# Reading a nanobody interface on CPL3

A binder for this site has to cover hydrophobic side chains that lie among charged ones. Helices present methionine, leucine and tyrosine next to lysine and glutamate, while the neighbouring loops are rich in aspartate. Burying the nonpolar groups is favourable, but a polar group that loses its water needs a new partner.

The target is RNA polymerase II C-terminal domain phosphatase-like 3 (CPL3) from Arabidopsis thaliana, and the binder is a 120-residue nanobody. All structures and binding outcomes here are computed, not measured.

Target sequence: FASQKLSLVLDIDHTLLNSAKFNEVESRHEEILRKKEEQDREKPYRHLFRFLHMGMWTKLRPGIWNFLEKASKLYELHLYTMGNKLYATEMAKLLDPKGVLFNGRVISKGDDGDPLDGDERVPKSKDLEGVMGMESSVVIIDDSVRVWPQHKMNLIAVERYLYFPCSRRQFGLLGPSLLEL

Starting nanobody: EVQLVESGGGLVQPGGSLTLSCAASGFTFSEYWLAWYRQAPGKKRELVAGIYSGGSTWYDDSVKGRFTISRDNAKNSVYLQMNSLRAEDTAVYYCARTELSQGYRYTKVWGQGTLVTVSS

Predicted complex (target, then binder):
Amino acid sequence: FASQKLSLVLDIDHTLLNSAKFNEVESRHEEILRKKEEQDREKPYRHLFRFLHMGMWTKLRPGIWNFLEKASKLYELHLYTMGNKLYATEMAKLLDPKGVLFNGRVISKGDDGDPLDGDERVPKSKDLEGVMGMESSVVIIDDSVRVWPQHKMNLIAVERYLYFPCSRRQFGLLGPSLLEL
Amino acid sequence: EVQLVESGGGLVQPGGSLTLSCAASGFTFSEYWLAWYRQAPGKKRELVAGIYSGGSTWYDDSVKGRFTISRDNAKNSVYLQMNSLRAEDTAVYYCARTELSQGYRYTKVWGQGTLVTVSS
Repeated sequence: FASQKLSLVLDIDHTLLNSAKFNEVESRHEEILRKKEEQDREKPYRHLFRFLHMGMWTKLRPGIWNFLEKASKLYELHLYTMGNKLYATEMAKLLDPKGVLFNGRVISKGDDGDPLDGDERVPKSKDLEGVMGMESSVVIIDDSVRVWPQHKMNLIAVERYLYFPCSRRQFGLLGPSLLEL
Repeated sequence: EVQLVESGGGLVQPGGSLTLSCAASGFTFSEYWLAWYRQAPGKKRELVAGIYSGGSTWYDDSVKGRFTISRDNAKNSVYLQMNSLRAEDTAVYYCARTELSQGYRYTKVWGQGTLVTVSS
């Protein structure tokens, strides 16, 4: 059929964007962020957002809007996050304001888990169970190799996008974040 | 120690109403997202409603228009008002502290659950 595009599975955090909670951002960095957000708001394609209702900042990776436009013509796009559905819903709206890119193909794993197991800190992995099509016809873009134990042949690993200082600290990295440069 | 304690569950008839409450302690309540989940016998736990730190809400389509989540930051409490209850709403309801998950950490904290039975 004409609808047999390859599937492209996109991780969200540190692949397409970087988010930070308000309480993870130092006062000196918040001042910088507010100025940058004000300037960015005047541009036709925004990359920096302050979400009061969610209590967080989100910075989009440079080039993302052009990438999504071009990729949507070649692939059936999927978002796949280890985050919860609340976060995934908001990020999908942010990345697809017209609702024409993903068409409900958003997978979130952050709501999984059994309260009776008591082991909510065990890292979860991703798999292609919820992704339509043959495994050989799926391309994955993700910053993390370890979350794809069964699909490494499909994975294009990308450099982590770490804009906020708290995100660099989360991964134990030294030196300034992109915000600080 | 982070704790979440649900209350308010019980037996109601179809079309009835019930208010669930969740008292929280051990963390800065106003900075976190809160949610209600439910788990029916033999089914996976599912997200029912969420409330962001800034007060905006999210609802599953199955409960939209019937359920209302709210929070009281002064009392460290989150509530679920359930109206027009149906048999399929029968489940153990759990309050959860949920947050932005950036990669590999899952710091979700659950309460013990409160049973809601909707039966004619």

Residues are numbered sequentially along each chain, without an antibody numbering scheme. Each variant is made from the best design so far and compared with it.

## Lys108Asn

Does Lys108Asn hurt the nanobody's binding?

Prediction: Yes, it hurts binding badly.

In the starting design, Lys108 of CDR3 forms a salt bridge with target Asp111 and a hydrogen bond to the backbone of target Gly110. With asparagine, the nanobody cannot be placed reliably. The shorter, neutral side chain probably lacks the reach and charge that this acidic loop favours.

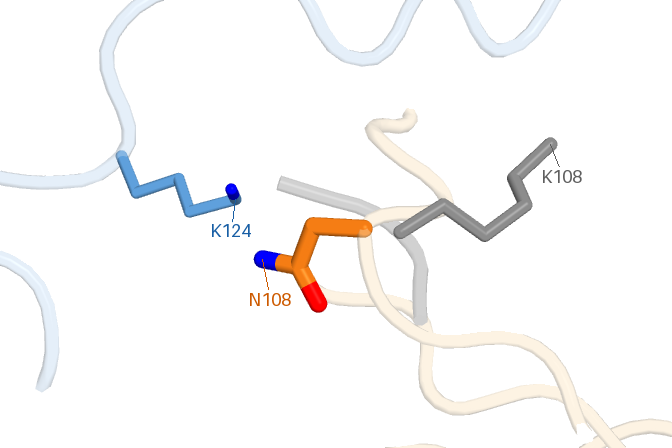
Lys108Asn near target Lys124, with the old binder laid onto the new pose, the old side chain gray, the new one orange and the target blue. Here and below, any dashes link polar atoms that lie close in one sampled model; some don't hold up in repeat predictions, and the text doesn't count them.

## Tyr32Glu + Tyr104Met

Would Tyr32Glu + Tyr104Met help or hurt the interaction with the target?

Prediction: Hurt, by a wide margin.

Tyr32 in CDR1 only grazes target Lys21, whereas Tyr104 in CDR3 rests against target Ser144, Val147 and Phe171. The variant yields no dependable structure of the complex, and the loss cannot be assigned to either substitution alone.

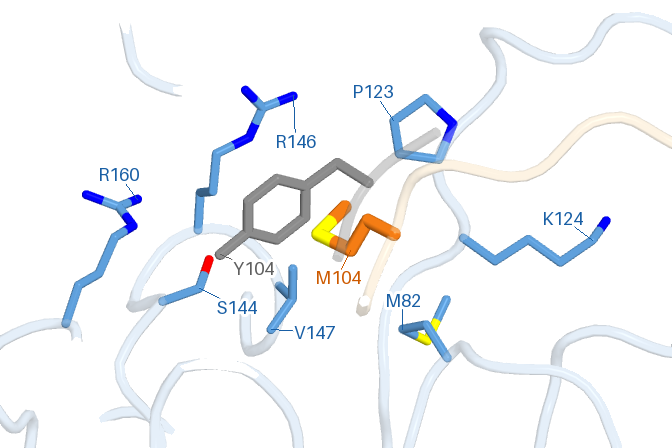
Tyr104Met, with target residues including Ser144, Arg146 and Val147.

## Tyr106Phe

How would you characterise the impact of Tyr106Phe on the bound state?

Prediction: The bound state is strongly destabilised.

Tyr106 in CDR3 lies against target Gly110, while phenylalanine merely brushes target Glu120. The nanobody shifts, gaining some contacts but losing the hydrogen bonds from its Glu31 to target Asn23 and from its Trp33 to the backbone of target Met54. Only a hydroxyl is removed, and it has no evident hydrogen-bond partner on the target, so the local contacts do not explain so large an effect.

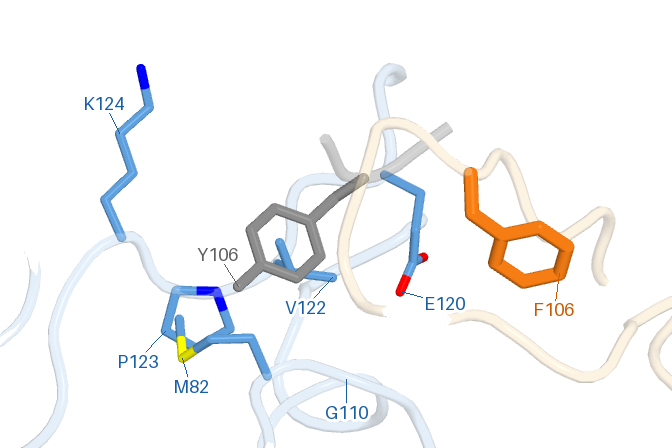
Tyr106Phe, with target residues including Gly110, Glu120 and Val122.

## Trp33His + Thr98His

Does Trp33His + Thr98His make the nanobody bind the target better?

Prediction: No, it binds far worse.

Trp33 in CDR1 covers target Met54, Leu86 and Tyr87 and hydrogen-bonds to the Met54 backbone. Thr98 in CDR3 hydrogen-bonds to target Asn84. No trustworthy pose emerges with the two histidines. Histidine may cover too little hydrophobic surface at position 33, take up too much room at 98, or both.

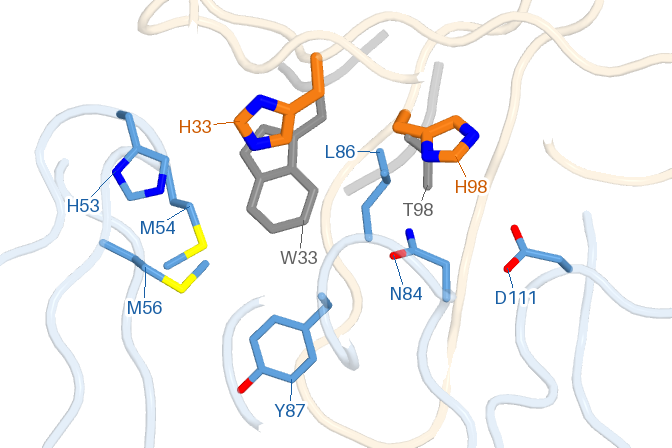
Trp33His + Thr98His, with target residues including Met54, Asn84, Leu86 and Tyr87.

## Gln102Tyr + Tyr104Glu

Is Gln102Tyr + Tyr104Glu tolerated without loss of affinity?

Prediction: Yes, and affinity even improves slightly.

Both positions are in CDR3. Gln102 touches target Asp13 and hydrogen-bonds with target Ser19 and Gln170. Tyrosine instead lies against target Asp13, His14 and Gln170 and hydrogen-bonds to target Glu24. Glu104 trades the old ring's packing for a hydrogen bond to target Ser144 and a salt bridge with target Arg146. Elsewhere, binder Trp110 loses contact with target Pro115.

The new polar partners may narrowly outweigh the lost packing, though neither substitution can take the credit alone. The pair is carried forward.

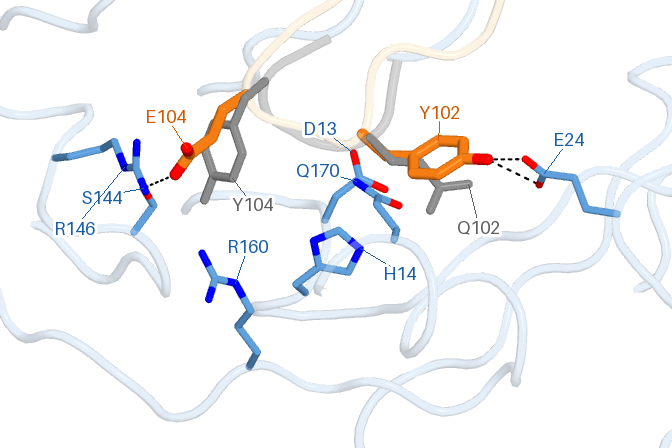
Gln102Tyr + Tyr104Glu, with target residues including His14, Glu24, Ser144 and Arg146.

## Leu100Ile

Following Leu100Ile, how does the nanobody compare with the best design so far?

Prediction: It binds comparably.

At this CDR3 position, both isomers touch target Lys21, Met56 and Tyr87, so moving the branch point seems to matter little. Among the changes elsewhere, binder Arg45 gains a salt bridge with target Asp114, while binder Glu99 loses its backbone hydrogen bond to target Asn84. The substitution is not kept.

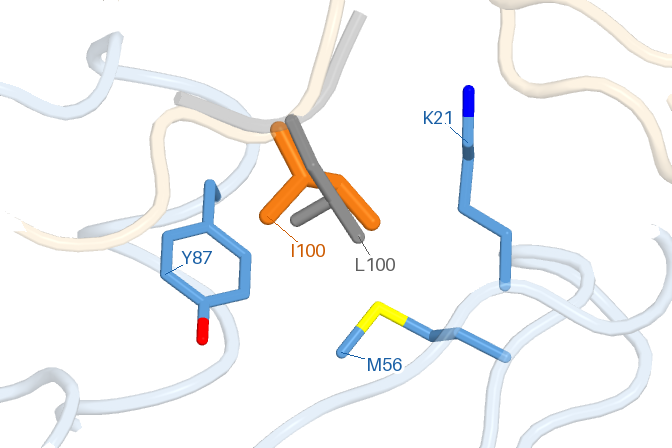
Leu100Ile beside target Lys21, Met56 and Tyr87.

## Thr98Lys

Does Thr98Lys hurt binding?

Prediction: Yes, severely.

Threonine offers target Asn84 a hydrogen bond from a compact side chain. With lysine in this CDR3 position, the complex is too uncertain to interpret. A plausible reason is that a long, charged side chain does not fit the space.

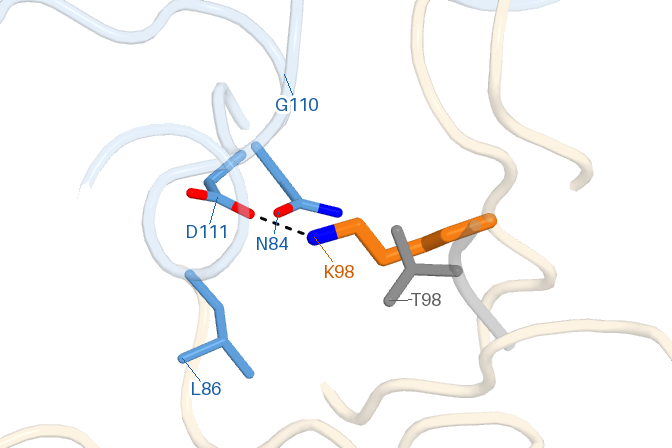
Thr98Lys with target Asn84, Leu86, Gly110 and Asp111.

## Leu100Val

Would Leu100Val help or hurt the interaction?

Prediction: Neither, really.

The smaller valine still reaches target Met56 and Tyr87 but lets go of target Lys21. Binder Tyr102 gains contacts along target Ser19 to Lys21 and stops packing against target Gln170. Leucine's full bulk appears dispensable, but the best design so far is unchanged.

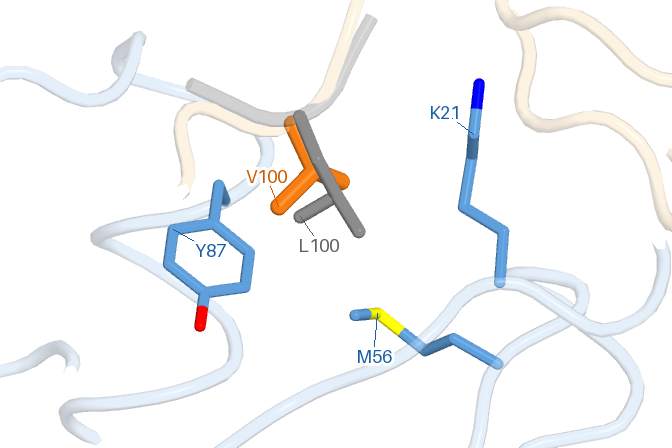
Leu100Val beside target Lys21, Met56 and Tyr87.

## Leu100Thr

What is the impact of Leu100Thr on the bound state?

Prediction: The bound state is stabilised.

Of leucine's partners, threonine keeps only target Met56. Binder Trp58 gains a hydrogen bond to target Thr89, and binder Tyr102 exchanges packing against target Gln170 for Ser19. As with isoleucine and valine, binder Glu99 loses its bond to target Asn84.

Threonine is close to valine in shape, so its hydroxyl may be what suits this partly polar surface, although the contacts do not show how. Thr100 is carried forward.

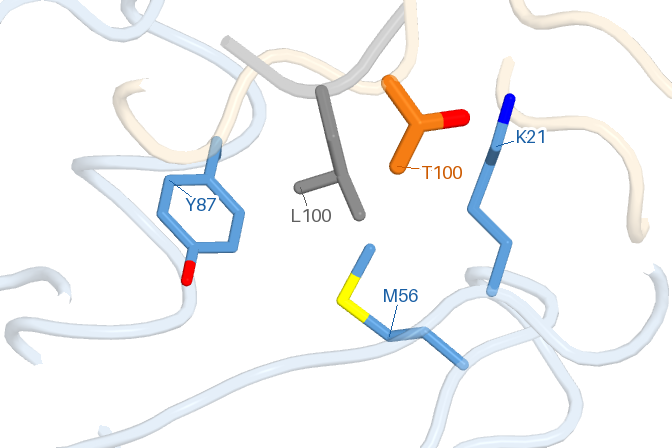
Leu100Thr beside target Lys21, Met56 and Tyr87.

## Arg105Ala

Does Arg105Ala make the nanobody bind better?

Prediction: Yes, binding goes up.

Arg105 in CDR3 has no lasting contact with the target. Alanine sits against target Tyr87, and its backbone hydrogen-bonds to that of target Asn84. The pose shifts, and binder Tyr102 gains a backbone hydrogen bond to target His14 and packing against target Gln170 and Phe171. Losses include the contact of binder Thr100 with target Met56 and the bond from binder Trp58 to target Thr89.

Trimming a bulky, unengaged side chain probably lets the loop settle closer. Ala105 is carried forward.

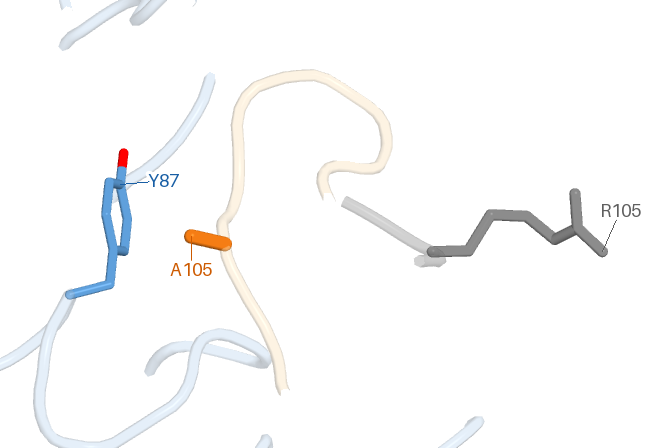
Arg105Ala beside target Tyr87, with the old binder laid onto the new pose.

## Gly50Leu

Is Gly50Leu tolerated without loss of affinity?

Prediction: No, much of the affinity is lost.

Gly50 in CDR2 makes only glancing contact with target Leu86, and the leucine variant has no reliable bound arrangement. Binder Trp33, Leu47, Tyr52 and Trp58 already surround that target leucine, so another large side chain probably crowds them.

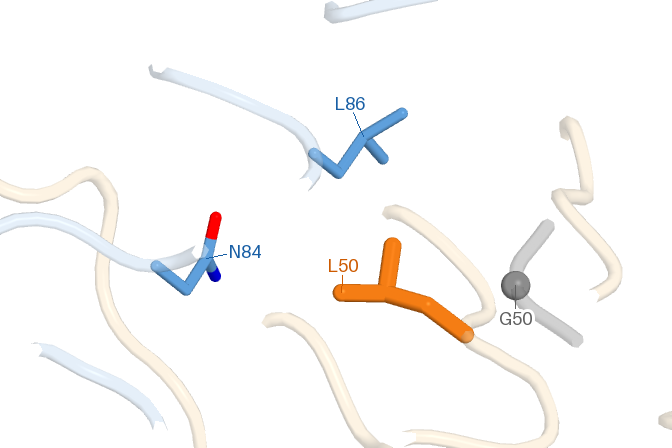
Gly50Leu with target Asn84 and Leu86.

## Gly103Leu

Following Gly103Leu, how does binding compare with that of the best design so far?

Prediction: The variant binds far worse.

Gly103 in CDR3 skims target Asp13, Ser19, Met56, Tyr87 and Gln170. Leucine meets a different patch, target Ser144, Arg160 and Phe171, and the nanobody moves. Its framework residue Arg45 gains a salt bridge with target Glu120, but its Leu47 leaves target Lys85 and Leu86. Glycine likely allows a close fit or a backbone turn that leucine cannot adopt.

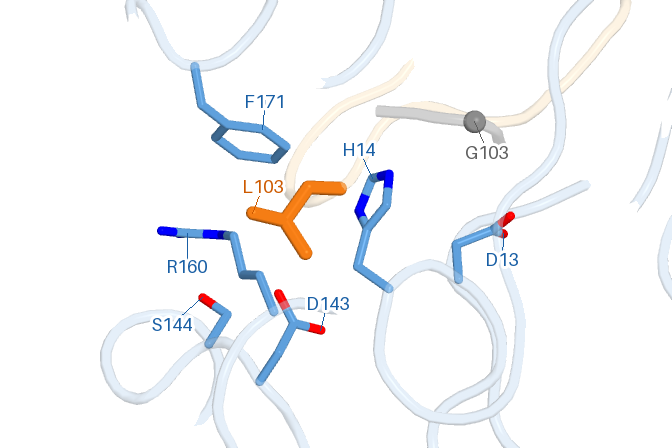
Gly103Leu, with the old binder laid onto the new pose and target residues including Asp13, Ser144, Arg160 and Phe171.

## Tyr52Ile

Does Tyr52Ile hurt binding?

Prediction: Yes, it weakens binding greatly.

Tyr52 in CDR2 nestles among target His53, Met54, Leu86 and Glu90, hydrogen-bonding to Glu90 and the Leu86 backbone. Isoleucine touches only His53 and Glu90 and makes neither bond. Despite gains elsewhere, binder Glu31 and Trp33 also lose their hydrogen bonds to the target. This mixed surface seems to need both a broad ring and a polar tip.

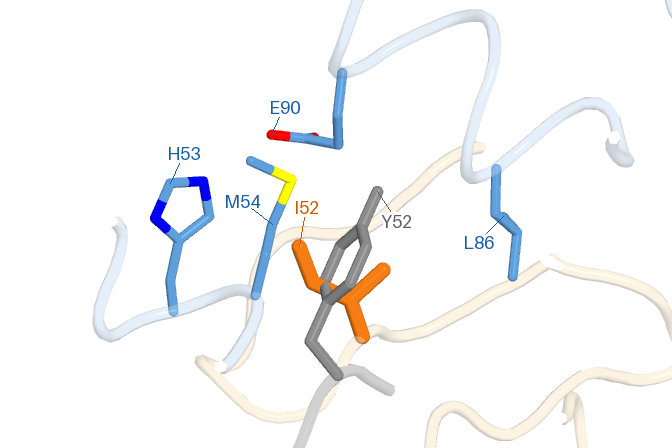
Tyr52Ile among target His53, Met54, Leu86 and Glu90.

## Thr98Gln

Would Thr98Gln help or hurt the interaction?

Prediction: Hurt.

In the best design so far, Thr98 of CDR3 is only just in contact with target Asn84. Glutamine hydrogen-bonds to that residue and reaches target Leu86. However, binder Leu47 loses target Leu86, binder Thr100 loses target Lys21, and binder Tyr102 swaps its backbone bond to target Gln170 for contacts with target Glu24. The longer side chain may win its contacts by displacing neighbours, which would fit the poor showing of the lysine and histidine variants.

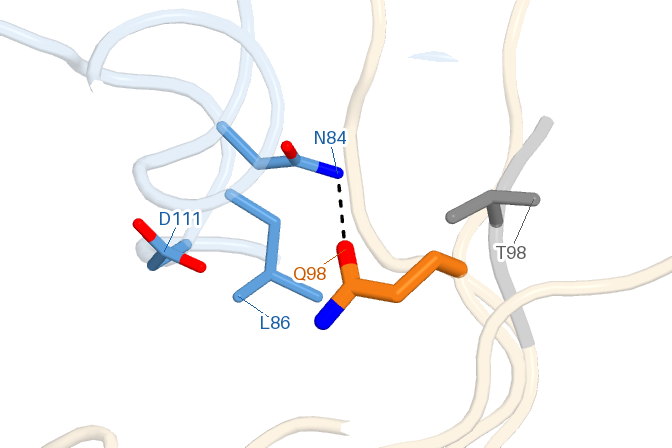
Thr98Gln with target Asn84, Leu86 and Asp111.

## What this target wants from a binder

The best design overall carries Leu100Thr + Gln102Tyr + Tyr104Glu + Arg105Ala. It is predicted to bind far better than the start, and its interface is modelled with confidence.

Final sequence: EVQLVESGGGLVQPGGSLTLSCAASGFTFSEYWLAWYRQAPGKKRELVAGIYSGGSTWYDDSVKGRFTISRDNAKNSVYLQMNSLRAEDTAVYYCARTETSYGEAYTKVWGQGTLVTVSS

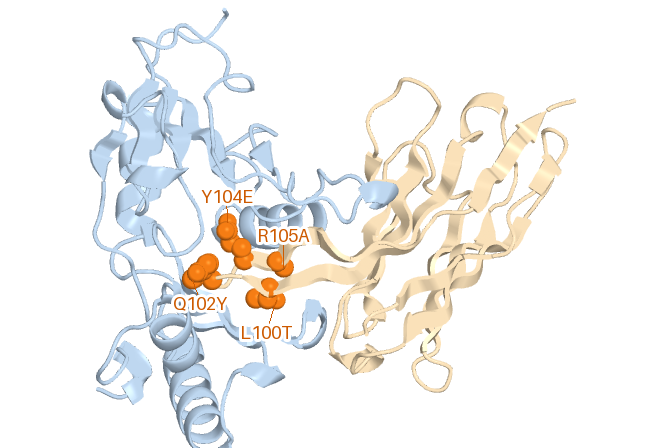
The final complex, with the target pale blue, the binder pale orange and the side chains that differ from the start as orange spheres.

The predictions favour aromatic side chains that can also hydrogen-bond on the helical patch around target Met54 and Leu86. Binder Tyr52 is the clearest case, and Trp33 plays a similar role, though it is changed only as part of a pair. Facing the target's acidic loop, they favour tyrosine at binder position 106 and lysine at 108, which now pairs with target Glu120.

Elsewhere in CDR3, they favour small residues: threonine at 98 and 100, glycine at 103 and alanine at 105. Binder Tyr102 and Glu104 are supported only jointly. In the final pose, Glu104 has left target Arg146 and hydrogen-bonds to target Thr81 and the Met82 backbone, close to the like charges of target Asp11 and Asp13, so its earlier salt bridge is not a requirement.

The predictions argue against replacing binder Gly50 or Gly103 with a bulky residue, enlarging position 98, or removing the hydroxyl at 106. They favour side chains that leave the surrounding interface well seated, even when a larger one would touch more of the target.